# A minibinder against a halobacterial winged-helix protein

The target is a winged-helix domain-containing protein from Halobacteria.

Target sequence: MSEIDDVILEYFFDTGRKHDFQTVLPPKTIWYNLTNVLEVIDRSPATVRRRMQKLDEMGLLEQLETTGTYYRITEKGVRYVEGDLTREELSEPSD

Starting binder: NIIIEILVKKIQIVNNMIIKLLEEIKEEEESEDPDEEFIRRKEEMVEILEKIMMKLLELYFEERRNSQ

Co-folded model of the target and the binder:
Amino acid sequence: MSEIDDVILEYFFDTGRKHDFQTVLPPKTIWYNLTNVLEVIDRSPATVRRRMQKLDEMGLLEQLETTGTYYRITEKGVRYVEGDLTREELSEPSD
Amino acid sequence: NIIIEILVKKIQIVNNMIIKLLEEIKEEEESEDPDEEFIRRKEEMVEILEKIMMKLLELYFEERRNSQ
């Protein structure tokens, strides 16, 4: 997990799950807001897209089975942001 | 803060509209003989809603900053 990964997950949590729903956002929206509105990152759009793909592989975000590239935070991702996920659970593949 | 509550409700509504449109587009794309005009019109609606969503998110964070 990198510093930008935490910021991405916190953005999804803050905009939706904190209010009892799940925002569905594409990488371009995430990059724009973190860079220009919140000014908390200085990374390229491609970097943000790659990290979101990685977070999906880790089960912390999930890509919708719709057209386009849209993500939402998972329950595992919520537990991570809330500090309820252990290191073992974070990297644990299920048998 | 009533302004934040209103913004959150608008964000949720726009979010649900985008999800529904994306599902409709995928269903048509997977059909036997997809109607390209139907898809194009829905994609245009998604683009408009995405711009609205970006503005709502900007206002949400601006309001949170101003209320601290």

All structures here are computed, and every effect on binding is a prediction drawn from them rather than a measurement.

## Around the target's Tyr70 and Phe21

The first variant makes the binder replacements Q12K and E50R. Gln12 rests on the target's Phe21, and Glu50 hydrogen-bonds to the target's Tyr70. The variant comes out ahead in the prediction and becomes the parent, the design on which further variants build. Lys12 keeps the Phe21 contact, while Arg50 lies along the target's Pro26 and Lys28 and hydrogen-bonds to its Thr29. Tyr70 now meets binder Ile18 and Val46. Arginine's reach may outweigh the cost of approaching the positive Lys28.

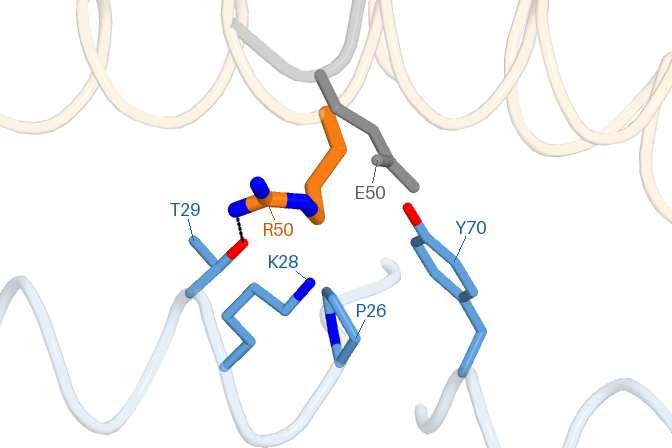
E50R near target Pro26, Lys28, Thr29 and Tyr70, with the old side chain gray, the new one orange and target residues blue. Only one of the repeated predictions is pictured each time, with dashes for its possible hydrogen bonds; the discussion ignores those that don't recur across predictions.

N15F and L22R replace an asparagine that hydrogen-bonds to the target backbone at Gln22 and Val24, and a leucine lying against target Tyr70. The pair is predicted to weaken binding greatly, and no reliable complex emerges. Phenylalanine cannot make those side-chain hydrogen bonds, and arginine brings charge to a nonpolar contact; either could be responsible.

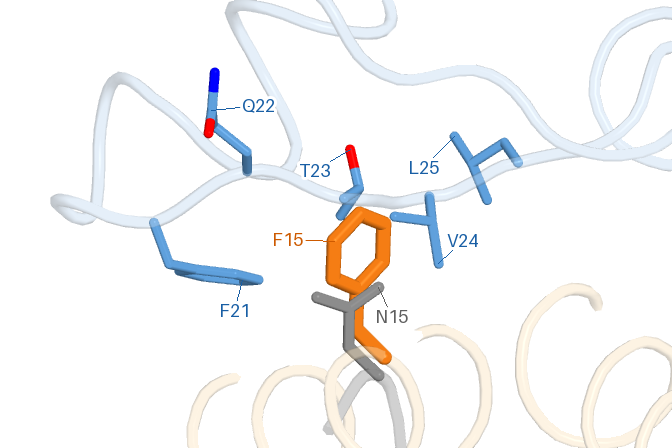
N15F superimposed on the parent's pose, beside target residues Phe21 through Leu25.

## The target's helices and flanking loops

V8T, E29S, E58V and F61Y come together. On the target, Val8 meets His19, Glu29 grazes Thr67, Glu58 touches Val37, and Phe61 sits among Tyr11, Asp14, Thr15 and Leu38. This variant falls far behind in the prediction. Thr8 keeps its partner, but Ser29 has none, Val58 only brushes the target, and Tyr61 loses Asp14. Hydroxyls added at two nonpolar contacts may be costly to bury.

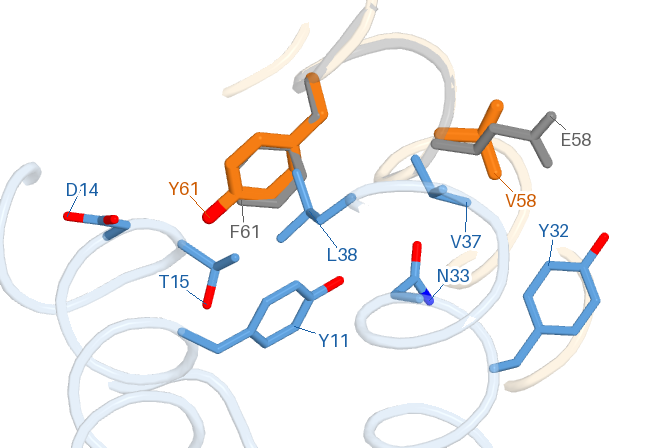
F61Y and E58V with target Tyr11, Asp14, Thr15, Tyr32, Val37 and Leu38.

M54Q replaces a methionine touching target Thr29 and Tyr32, while F61W enlarges the ring beside target Tyr11 and Leu38. Binding is predicted to strengthen, and both replacements are kept. Gln54 stays against Tyr32. Trp61 retains the phenylalanine's partners, reaches target Val37 and hydrogen-bonds to Tyr11, so the indole plausibly offers both a fuller fit and a well-placed donor. Binder Glu58 also gains a hydrogen bond to Tyr32, though binder Arg64 loses its salt bridge to target Asp14.

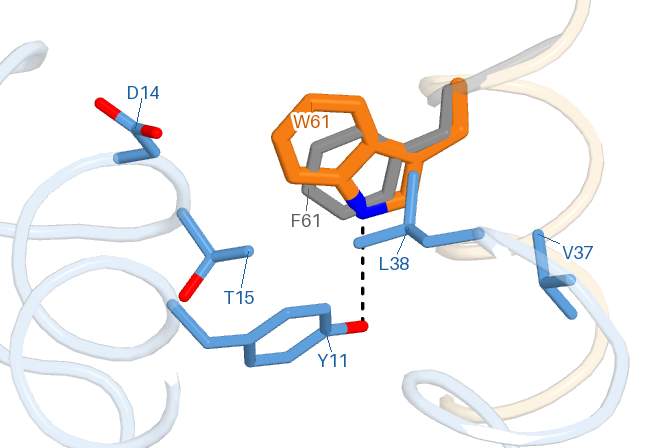
F61W among target Tyr11, Asp14, Thr15, Val37 and Leu38.

The next variant combines I11M, E29K, V46T and E58V. Ile11 contacts target Phe21, Glu29 has no steady partner, Val46 touches target Tyr70, and Glu58 engages target Tyr32 and Val37. It comes out ahead in the prediction and takes over as parent. Met11 and Thr46 keep the same partners, while Lys29 forms a salt bridge to target Glu65 and a hydrogen bond to target Thr67. Binder Lys12 also bonds to the target's His19 backbone, and binder Glu47 pairs with target Lys28. Better charge matching may explain the gain. Val58 gives up the Tyr32 bond, a loss that seems tolerable in this combination.

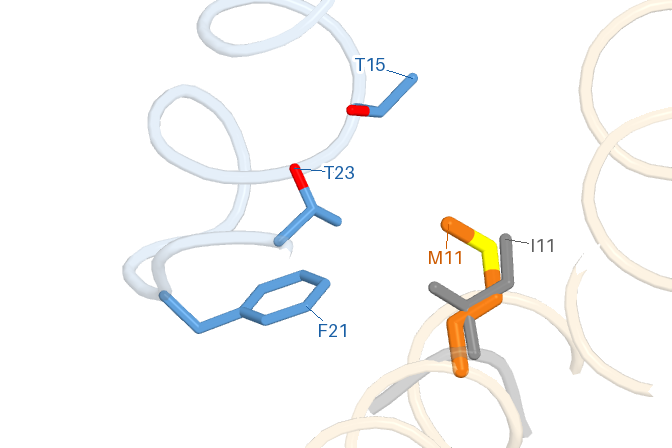
I11M beside target Thr15, Phe21 and Thr23.

## From the target's Leu64 to its His19

L22Y, K29N, L57R and Y60L alter both binder helices. Leu22 lies against target Leu64 and Tyr70, Lys29 pairs with target Glu65, Leu57 touches target Thr15, and Tyr60 hydrogen-bonds to the target's His19 and Asp14 backbone. Predicted binding weakens sharply. The variant has no dependable placement, so the reasons are conjectural: it removes polar anchors while adding bulk at two leucine contacts.

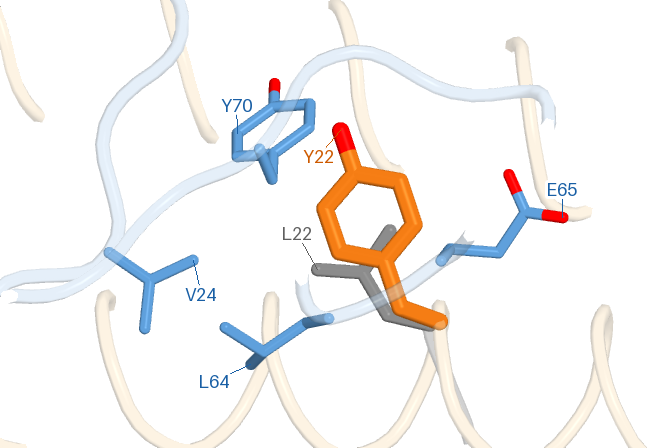
L22Y superimposed on the parent's pose, near target Val24, Leu64, Glu65 and Tyr70.

M11K changes the methionine on target Phe21, and Q54M changes a glutamine that, in this parent, touches target Tyr32 and hydrogen-bonds to target Asn33. The prediction puts the variant far behind, with its binding mode uncertain. Earlier parents accommodate Met54, which casts suspicion on the charge of Lys11, although losing the Asn33 bond could also matter.

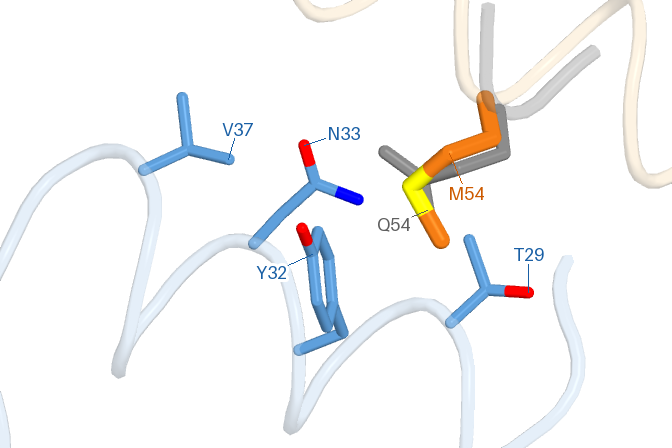
Q54M with target Thr29, Tyr32, Asn33 and Val37.

In V8E, K12Y, L22F and Y60R, the outgoing Val8, Lys12 and Tyr60 all engage target His19, while Leu22 meets target Leu64 and Tyr70. The set is predicted to weaken binding greatly and yields no trustworthy pose. Disrupting the surroundings of His19 is one possible cause, and crowding at binder position 22 is another.

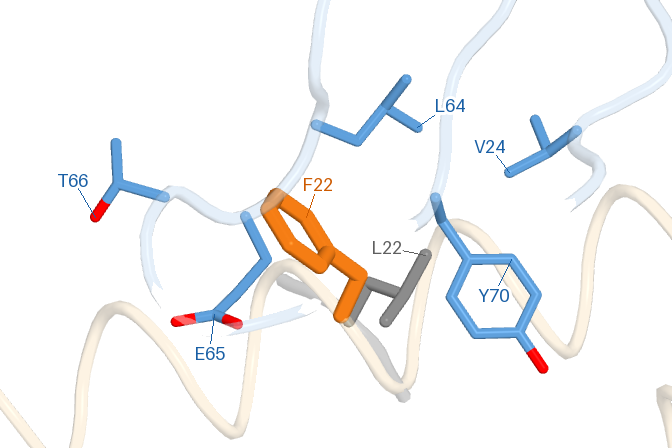
L22F superimposed on the parent's pose, near target Val24, Leu64, Glu65, Thr66 and Tyr70.

M11Q and T46L replace residues resting on the target's Phe21 and Tyr70, respectively. The variant comes out behind in the prediction. Leu46 still meets Tyr70, but Gln11 only skims target Thr15 and Phe21, suggesting that an amide covers the aromatic ring less well than methionine does.

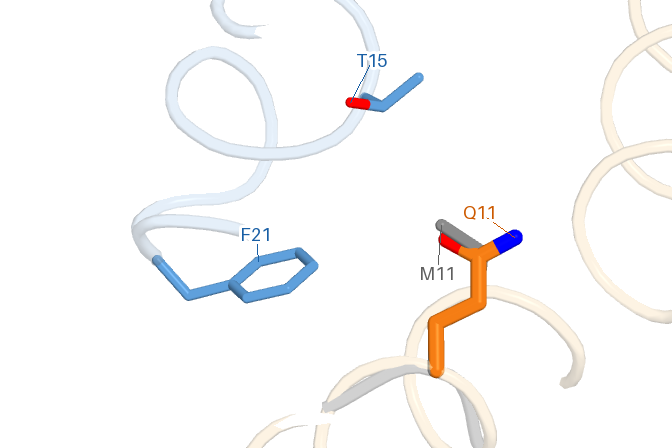
M11Q beside target Thr15 and Phe21.

## The margins of the interface

E32A, in the binder's loop, and I48T, in its second helix, replace residues with no lasting target contact. Predicted binding is essentially unchanged, and the parent stays. Neither new residue engages the target, which probably explains the tie.

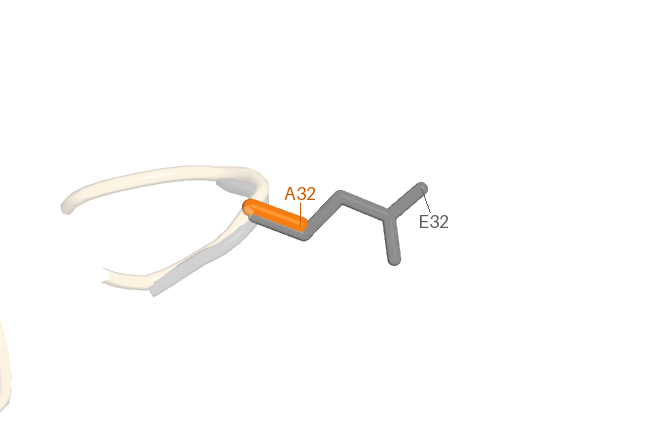
E32A, with no target residue near enough to draw.

N16A and K51Q likewise change side chains that lack a steady partner on the target. The variant comes out about level in the prediction and is not kept. Ala16 and Gln51 also remain unengaged, so these positions seem to matter little for recognition.

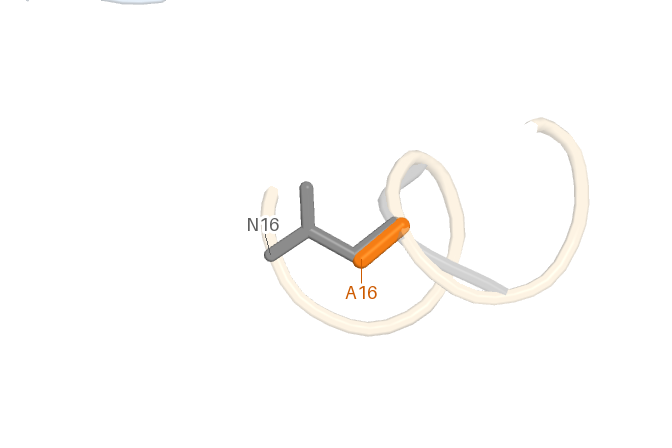
N16A, with no target residue within drawing range.

I19V shortens the side chain on target Val24, and K29R changes the base that holds target Glu65 and Thr67. The prediction shows little difference, leaving the parent in place. Val19 still touches Val24, and Arg29 keeps both the salt bridge and the hydrogen bond. Preserving the chemistry appears to be enough here.

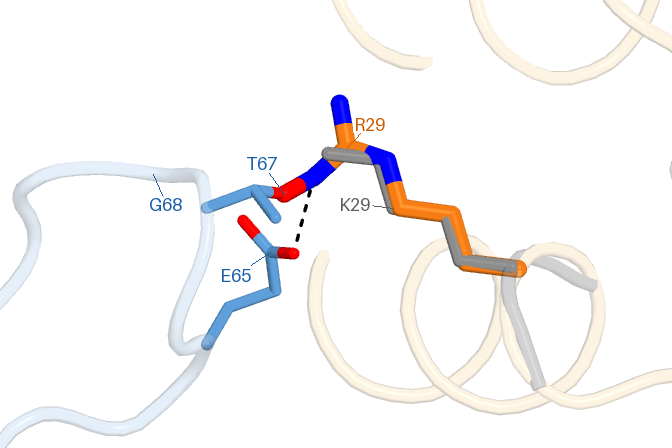
K29R with target Glu65, Thr67 and Gly68.

## The target's aromatic side chains

V8A shrinks the residue against target His19, while M11F enlarges the one against target Phe21. Together they are predicted to weaken binding substantially. Both contacts persist, and Phe11 also reaches target Thr15, but binder Lys12 loses its bond to the His19 backbone. A shift in local packing is possible, though the contacts hardly explain so large a drop.

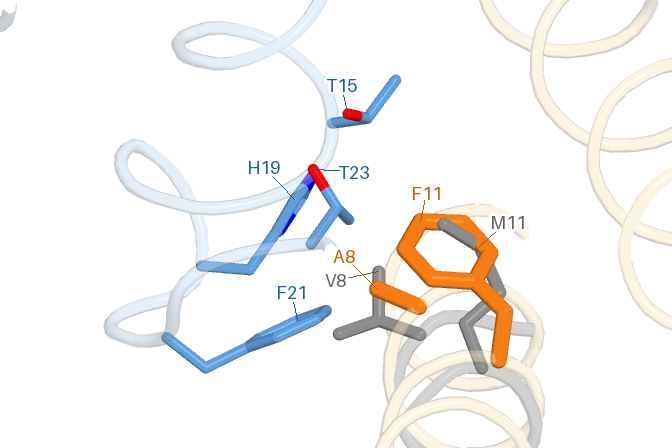
M11F and V8A with target Thr15, His19, Phe21 and Thr23.

Q54L and W61F replace the binder's hydrogen-bond partners for target Asn33 and Tyr11. This variant lands far behind in the prediction. Leu54 still lies on target Tyr32, but both bonds disappear, and Phe61 lacks tryptophan's contacts with target Asp14 and Val37. Nonpolar contact alone seems a poor substitute.

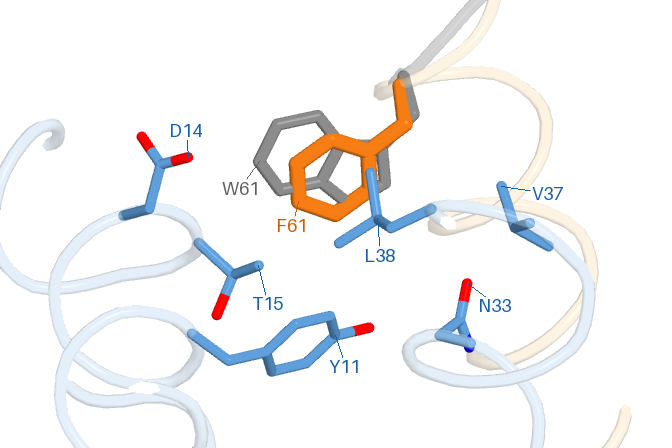
W61F with target Tyr11, Asp14, Thr15, Asn33, Val37 and Leu38.

E47D shortens the acid paired with target Lys28, and Q54Y puts a ring where glutamine meets target Tyr32 and Asn33. Much weaker binding is predicted. Asp47 loses the salt bridge, Tyr54 keeps only Tyr32, and binder Arg50 lets go of target Lys28 and Thr29. Too little reach at one position or too much bulk at the other may unsettle this polar network.

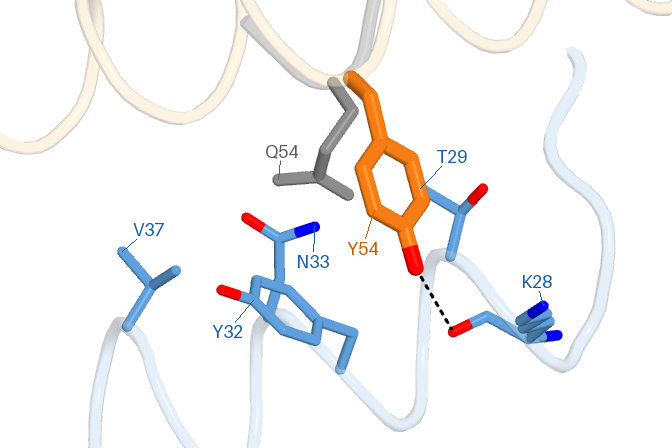
Q54Y near target Lys28, Thr29, Tyr32, Asn33 and Val37.

L22D and L57Q replace two leucines, the first on target Leu64 and Tyr70, the second on target Thr15. The variant comes out far behind in the prediction. Asp22 hydrogen-bonds to the target's Thr66 and Thr67 backbone, and Gln57 to its Tyr11, yet binder Met11 leaves Phe21, and binder Glu47 and Arg50 lose polar links. The new bonds may come at the price of a shifted, poorer fit.

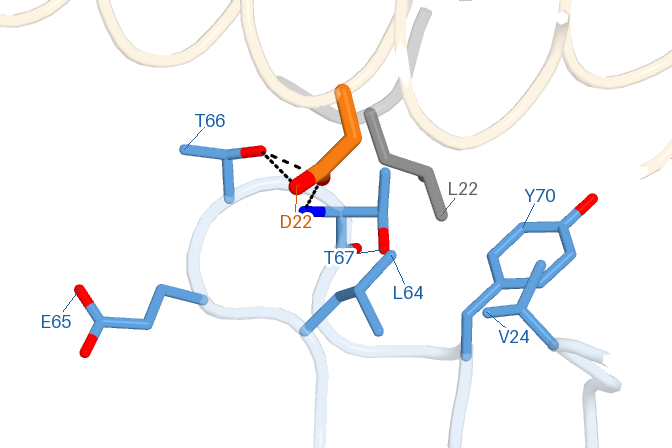
L22D among target Val24, Leu64, Glu65, Thr66, Thr67 and Tyr70.

Q54A and W61F trim the side chains bonded to target Asn33 and Tyr11. They are predicted to weaken binding greatly. Ala54 scarcely reaches target Thr29 and Asn33, and Phe61 again covers less of the target and cannot hydrogen-bond. Because W61F is never tested alone, its share of the loss remains uncertain.

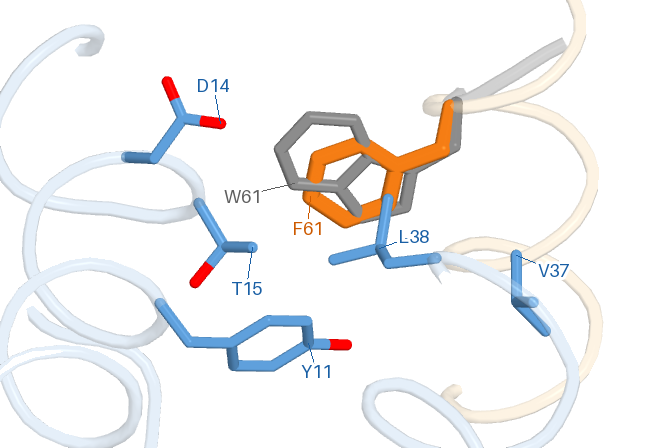
W61F beside target Tyr11, Asp14, Thr15, Val37 and Leu38.

## The interface as a whole

The best design carries I11M, Q12K, E29K, V46T, E50R, M54Q, E58V and F61W. It comes out far ahead of the starting binder in the prediction, with a confidently modelled interface.

Final binder: NIIIEILVKKMKIVNNMIIKLLEEIKEEKESEDPDEEFIRRKEEMTEILRKIMQKLLVLYWEERRNSQ

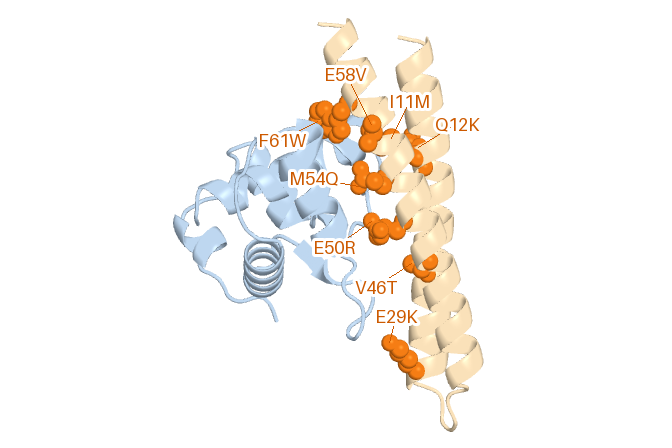
The final complex, with the target pale blue, the binder pale orange and side chains that differ from the start as orange spheres.

The predictions favor a binder that combines close packing with well-placed polar groups, although the grouped replacements make each position's role an inference. Against the target's helices, they favor tryptophan at binder position 61 for Tyr11 and its neighbours, glutamine at 54 for Tyr32 and Asn33, and long charged side chains at 47 and 50 for Lys28 and Thr29. The target's His19 and the loop after it are held by binder Val8, Lys12, Asn15 and Tyr60, with a nonpolar, nonaromatic residue such as methionine at 11. Leucine suits binder positions 22 and 57, and either lysine or arginine at 29 complements target Glu65.

The predictions disfavor variants that put rings or charges at binder position 22, put polar side chains at 11 or 57, or remove the hydrogen-bonding groups at 15, 54, 60 and 61. Replacements that stay out of the target's reach make little predicted difference.